# Antibody swaps against guanyl-specific ribonuclease C2

Target, guanyl-specific ribonuclease C2 from Aspergillus clavatus: DCDYTCGSHCYSASAVSDAQSAGYQLYSAGQSVGRSRYPHQYRNYEGFNFPVSGNYYEWPILSSGSTYNGGSPGADRVVFNDNDELAGLITHTGASGNGFVACSGW

Starting antibody Fv, with heavy (H:) and light (L:) chains each numbered sequentially: VH: EVQLVQSGAEVKKPGESLKISCKGSGYDTSNLVVGWVRQMPGKGLEWMGDINVRKGNKYYSEKFKVQVTISADKSISTAYLQWSSLKASDTAMYYCARVAYPNSPYFDYWGQGTLVTVSS VL: DIVMTQTPLSLSVTPGQPASISCRSSQSLDRPFLDTELHWYLQKPGQSPQLLIYEVSTRFEGVPDRFSGSGSGTDFTLKISRVEAEDVGVYYCMQFGDILFTFGQGTKVEIK

Predicted starting complex, target first:
Amino acid sequence: DCDYTCGSHCYSASAVSDAQSAGYQLYSAGQSVGRSRYPHQYRNYEGFNFPVSGNYYEWPILSSGSTYNGGSPGADRVVFNDNDELAGLITHTGASGNGFVACSGW
Amino acid sequence: EVQLVQSGAEVKKPGESLKISCKGSGYDTSNLVVGWVRQMPGKGLEWMGDINVRKGNKYYSEKFKVQVTISADKSISTAYLQWSSLKASDTAMYYCARVAYPNSPYFDYWGQGTLVTVSS
Amino acid sequence: DIVMTQTPLSLSVTPGQPASISCRSSQSLDRPFLDTELHWYLQKPGQSPQLLIYEVSTRFEGVPDRFSGSGSGTDFTLKISRVEAEDVGVYYCMQFGDILFTFGQGTKVEIK
Repeated sequence: DCDYTCGSHCYSASAVSDAQSAGYQLYSAGQSVGRSRYPHQYRNYEGFNFPVSGNYYEWPILSSGSTYNGGSPGADRVVFNDNDELAGLITHTGASGNGFVACSGW
Repeated sequence: EVQLVQSGAEVKKPGESLKISCKGSGYDTSNLVVGWVRQMPGKGLEWMGDINVRKGNKYYSEKFKVQVTISADKSISTAYLQWSSLKASDTAMYYCARVAYPNSPYFDYWGQGTLVTVSS
Repeated sequence: DIVMTQTPLSLSVTPGQPASISCRSSQSLDRPFLDTELHWYLQKPGQSPQLLIYEVSTRFEGVPDRFSGSGSGTDFTLKISRVEAEDVGVYYCMQFGDILFTFGQGTKVEIK
């Protein structure tokens, strides 16, 4: 069973928690990695109904299970807020252009 | 027809407050995102911030976040730009514009502009 | 923050001749597997800005074929193949590659 599904990618709750922790650690230190400087603010122009409020930040979650540390971010993101609360998972897979669609599970 | 209609020109004195508006109409406004753009006399365009009118999420340019307040009233599909204490340097044309998505964000429809003049 | 620099800042063009406007970013706007978030606007005299080209090279609806955009990395170009009187105004590039909207300083195009 997948706790979350982004396109064909299956994520467990623990994989999401691990990714979120890695992203929030960099966020709280004012640091980023990769050409697109993750984590960075996510504006939610798509209008997702996240269950938590606040400013949102996106961080790559990799289907390999590895923690993102630069390089290709893949299509999938964990979104968390200023208080290290999980907002949701979103993906470029199945979206038009540079947009996102919601992953299932949240 | 898709439209963004701004409130009229304002002539103010330094220290006065001001709230200008941008009302969206003519299309599905369930996820309307309005950006505010300043153009000082004879100068270029500067993004000030934006707001999702329905959701209330808002973001400011660092330059403007302590200078203005951005807000919205979703019941009338209206975004606002507000100063608590105007300065002469706030004299400018202020545009609102719709942020288009889901592709990459850009401004596809613009209001007519609100000229704000602040002088002693 | 990404800085956008336009050249030239002013351009006088004989009607019917081509024009070319350069926009350079202080860091690459390339995004692997995603469209580059670089756009062009025209502000005609006394009017609001209007979108011309989005995502480097895609013309917005109603924009004539004489306008084209190109570029990658840090260097982008807007070309007008045959300038007409209605093309006068100030042209701006704008980027969102760092989740901030940043305009270039503008290029004024006029007919001589």

All structures and binding changes here are computed predictions, not laboratory measurements.

## Design 1

Problem: What does H:K55V, in CDR-H2, do to the starting antibody?

Solution: Predicted affinity rises sharply, making this the best design so far. Valine keeps lysine's packing against target G47 but loses its hydrogen bond to N49. Its neighbours may explain the gain: H:R54 now bonds to target N49 and the G47 backbone, and H:N57 to target N44.

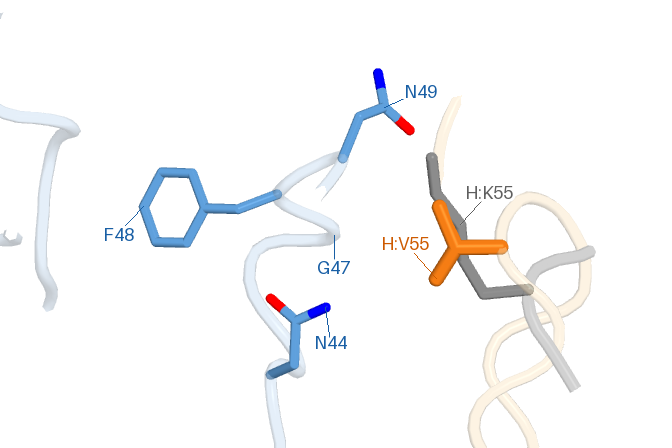
H:K55V, with the old side chain in gray, the new in orange, and target N44, G47, F48 and N49 in blue. In every panel, a dashed line is a polar contact in that particular model; only those that persist from model to model count as bonds in the text.

## Design 2

Problem: How do H:Y59E in CDR-H2, H:V99I in CDR-H3 and L:F96W in CDR-L3 fare together?

Solution: Computed binding goes down, and the swaps are dropped. H:Y59 rests against target Q41 and R43; glutamate still touches R43 but trades the Q41 packing for a hydrogen bond. The other two positions stay against target Y45. Losing the tyrosine ring may be costly, but its effect is not isolated.

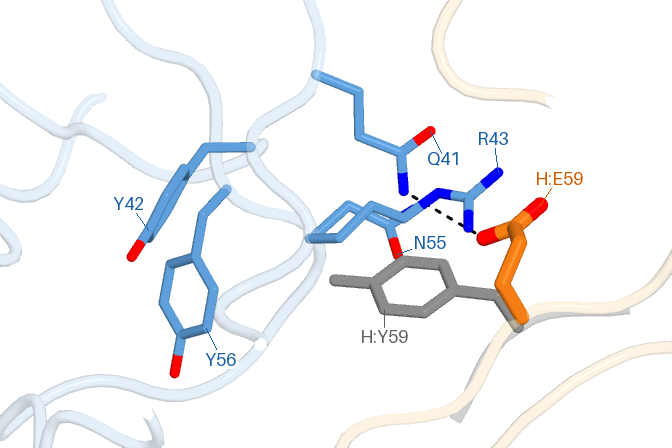
H:Y59E beside target Q41, Y42 and R43.

## Design 3

Problem: What follows from L:D35N in CDR-L1?

Solution: The predicted effect is positive, and the swap is kept. Both residues hydrogen-bond to target N98 through their backbone, and H:S104 now also meets N98. Asparagine removes a charge with little change in shape, suggesting that this spot prefers a neutral amide.

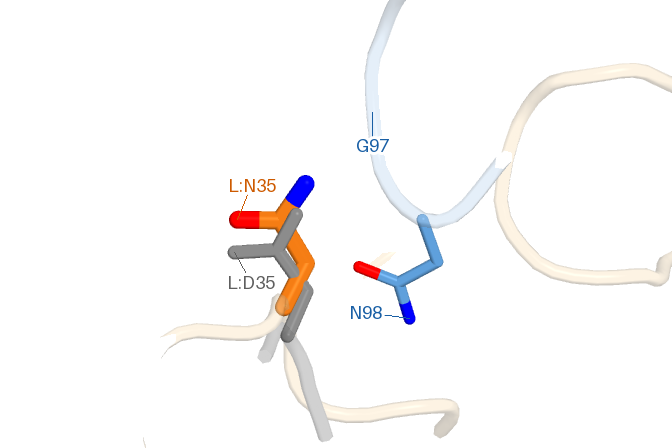
L:D35N beside target G97 and N98.

## Design 4

Problem: What happens when H:Y59Q in CDR-H2 is paired with H:V99L in CDR-H3?

Solution: Predicted affinity falls, so neither is kept. Glutamine bonds to target R43 and Y45, but gives up tyrosine's packing against Q41 and its bonds to the Y42 and R43 backbone. Leucine, like valine, touches target Y45, while H:Y101 loses that contact. Suspicion again falls on removing H:Y59, although both designs that do so also change H:V99.

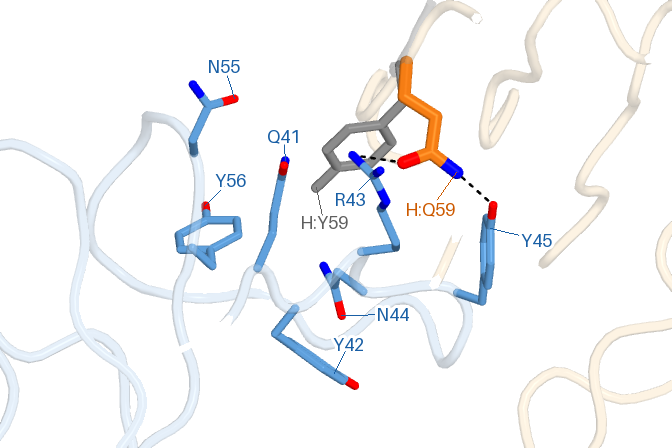
H:Y59Q with target Q41, Y42, R43 and Y45.

## Design 5

Problem: Does H:R54K, in CDR-H2, alter computed binding?

Solution: Computed binding stays about level, and the best design so far stands. Lysine preserves the positive charge and the hydrogen bond to the target G47 backbone, but loses the one to N49. H:N52 gains a bond to the target N44 backbone, which may compensate.

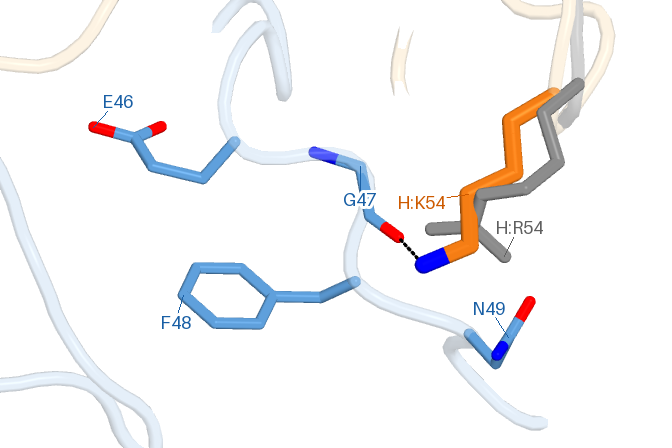
H:R54K near target E46, G47, F48 and N49.

## Design 6

Problem: What if H:R54K comes with L:I99T in CDR-L3?

Solution: Predicted affinity rises slightly, and both swaps carry forward. Lysine again bonds only to the target G47 backbone. The smaller, polar threonine keeps a backbone bond to target R43 but loses isoleucine's packing against H40 and R43 in this model. Elsewhere, L:Q27 bonds to target R37 and L:D30 forms a salt bridge with target R35. Since H:R54K alone changes little, the small gain probably comes from L:I99T or the pairing.

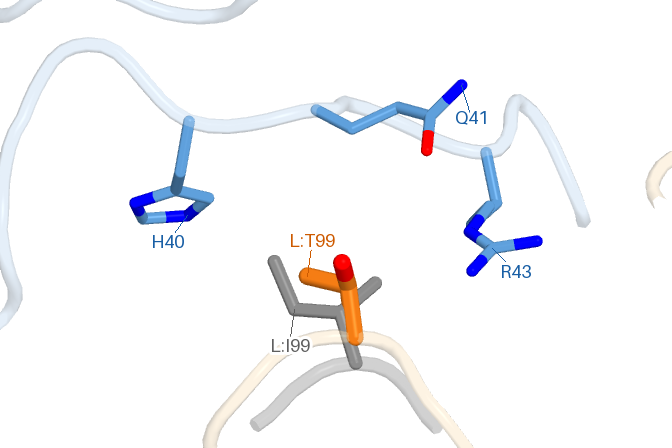
L:I99T beside target H40, Q41 and R43.

## Design 7

Problem: What is the effect of H:A100S in CDR-H3?

Solution: The predicted effect is about neutral, and alanine stays. Neither residue makes lasting contact with the target, so the added hydroxyl apparently finds no partner there. L:F33 shifts from target S72 and P73 to G74 and A75.

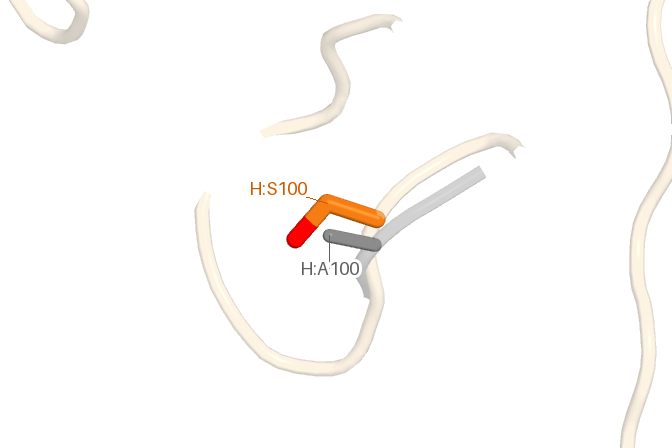
H:A100S, with no target residue near enough to draw.

## Design 8

Problem: How does the antibody respond to H:V99W, H:P102H and H:S104N, all in CDR-H3?

Solution: Computed binding goes down steeply, and all are discarded. Beforehand, H:V99 touches target Y45, H:P102 shares a backbone hydrogen bond with target G99, and H:S104 touches target N98. The new complex is too uncertain for its contacts to be read. Bulky tryptophan might crowd target Y45, but any of the swaps could be responsible.

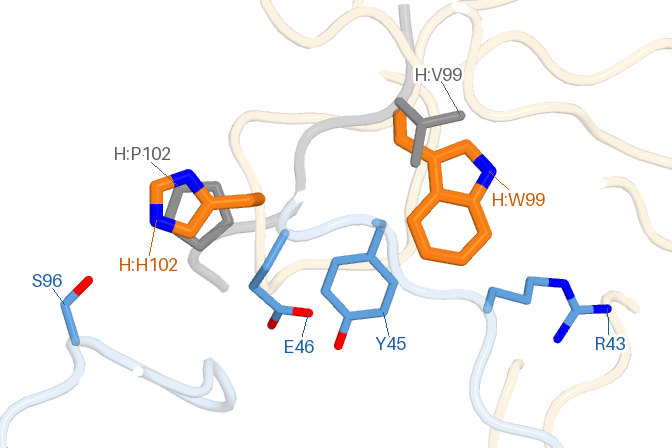
H:P102H and H:V99W with target R43, Y45, E46 and S96.

## Design 9

Problem: What does L:Q27N do in CDR-L1?

Solution: Predicted affinity is essentially unchanged, so glutamine remains. The shorter asparagine loses the hydrogen bond to target R37, which suggests that this bond contributes little.

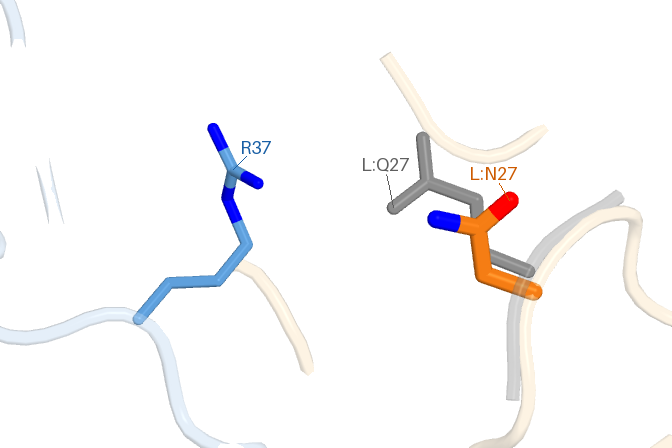
L:Q27N and target R37.

## Design 10

Problem: What comes of combining H:V34I in CDR-H1 with H:V99I and H:P102R in CDR-H3?

Solution: The combination is expected to help and becomes the best design so far. Neither H:V34 nor H:I34 steadily touches the target, and H:I99 maintains the packing against target Y45. The backbone bond from H:P102 to target G99 gives way to one from the H:R102 backbone to target S96, which H:N103 now bonds to as well. Replacing rigid proline may let the loop settle differently, but no single swap can be credited.

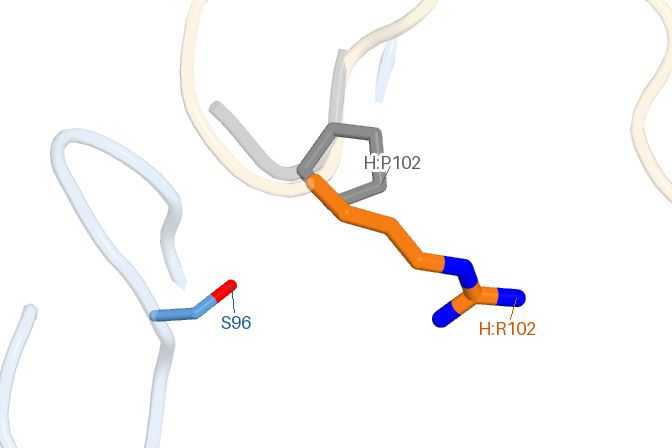
H:P102R beside target S96.

## Design 11

Problem: How does L:R31Y, in CDR-L1, compare with the best design so far?

Solution: Its predicted effect is strongly negative, so arginine stays. Arginine only grazes target N98, whereas tyrosine lies against target R35 and R37. Although other contacts also appear, the heavy chain loses hydrogen bonds to target S96 and the backbone of R43 and Y45. The new packing may come at the price of a poorer overall fit.

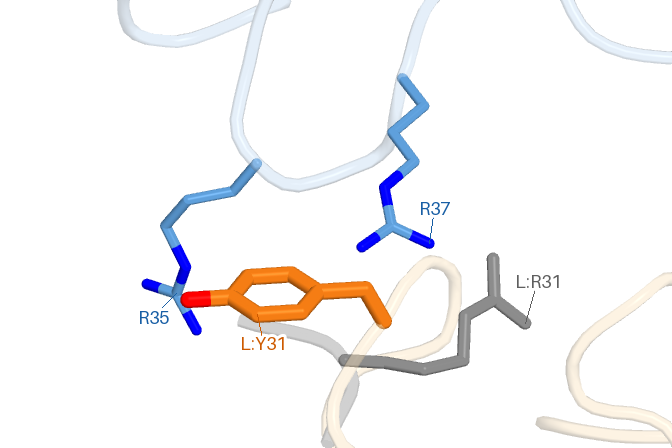
L:R31Y near target R35 and R37, with the old binder laid onto the new pose.

## Design 12

Problem: What is predicted for H:D50W in CDR-H2?

Solution: It is expected to hurt badly and is dropped. Aspartate both touches and hydrogen-bonds to target Y45. With tryptophan, the antibody cannot be placed reliably on the target. Plausibly, a large ring does not fit where a small polar group meets that tyrosine.

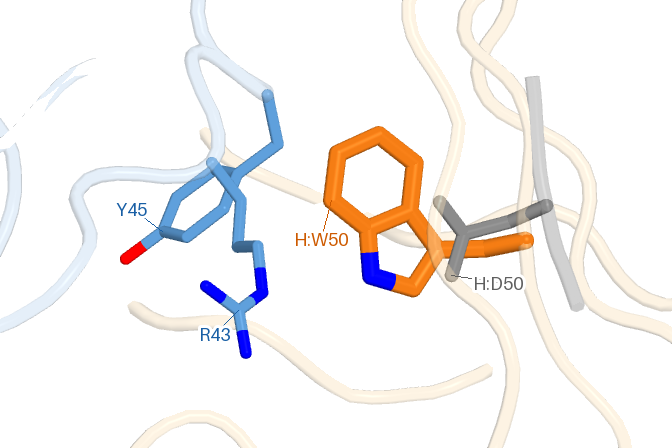
H:D50W with target R43 and Y45.

## Design 13

Problem: Where do H:N103D in CDR-H3 and L:P32K in CDR-L1 take the design?

Solution: Predicted affinity falls sharply, and neither is retained. Aspartate keeps the bonds to target S96 and N98 and adds contact with G97, but loses the backbone bond to G99. Lysine loses proline's packing against target R35, whose like charge may repel it. H:Y101 also leaves target Y45. The two swaps' effects cannot be separated.

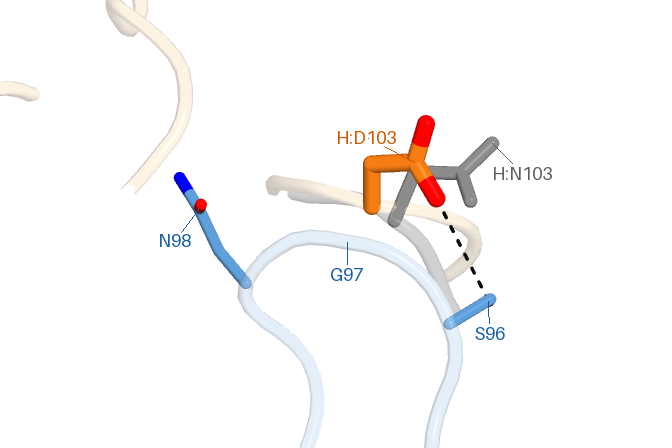
H:N103D beside target S96, G97 and N98.

## Design 14

Problem: What results from L:N35S in CDR-L1 together with L:L100D in CDR-L3?

Solution: Computed binding goes down, leaving the best design so far in place. Serine only brushes target N98, without asparagine's backbone bond, and aspartate, like leucine, hardly reaches target R43. Either the lost bond or the new charge at a formerly hydrophobic position could contribute.

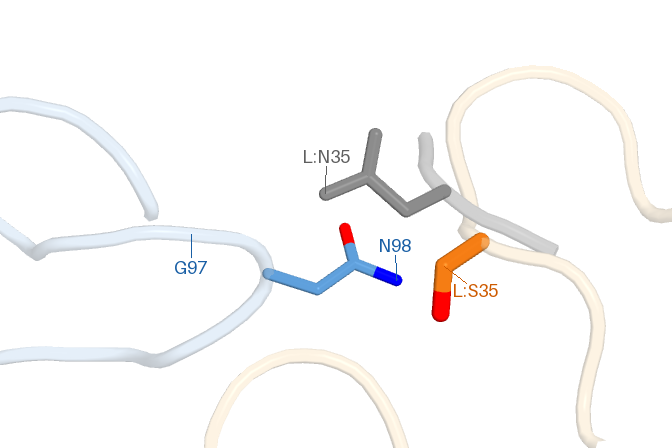
L:N35S near target G97 and N98.

## What this target wants from a binder

Design 10 is the best overall, with predicted binding far above the start. It carries H:V34I, H:R54K, H:K55V, H:V99I, H:P102R, L:D35N and L:I99T.

Its sequence: VH: EVQLVQSGAEVKKPGESLKISCKGSGYDTSNLVIGWVRQMPGKGLEWMGDINVKVGNKYYSEKFKVQVTISADKSISTAYLQWSSLKASDTAMYYCARIAYRNSPYFDYWGQGTLVTVSS VL: DIVMTQTPLSLSVTPGQPASISCRSSQSLDRPFLNTELHWYLQKPGQSPQLLIYEVSTRFEGVPDRFSGSGSGTDFTLKISRVEAEDVGVYYCMQFGDTLFTFGQGTKVEIK

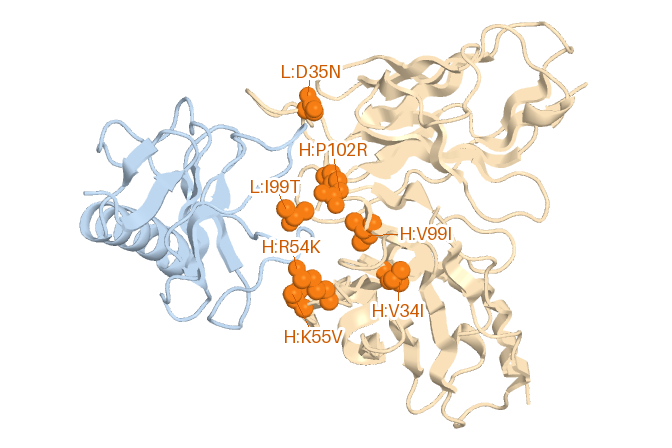
The whole final complex, with the target pale blue, the binder pale orange and side chains that differ from the start as orange spheres.

The predictions favor an interface centred on target Y45, surrounded by the hydrophobic and aromatic side chains of H:V33, H:I99, H:Y101, H:P105, L:F96 and L:F101, with the small, polar H:D50 supplying a hydrogen bond. Nearby, they favor a compact H:V55 against target G47 and accept either lysine or arginine at H:54. Target R43 appears well served by the aromatic H:Y59 and the small L:T99.

Along target S96 to G99, the favored design relies heavily on backbone hydrogen bonds, made by H:R102 and the neutral amide residues H:N103 and L:N35.

The predictions argue most directly against H:D50W and L:R31Y. With less certainty, because the swaps come in groups, they also disfavor replacing H:Y59, putting tryptophan at H:99, shortening L:N35 to serine, and introducing the charges of H:N103D, L:P32K or L:L100D.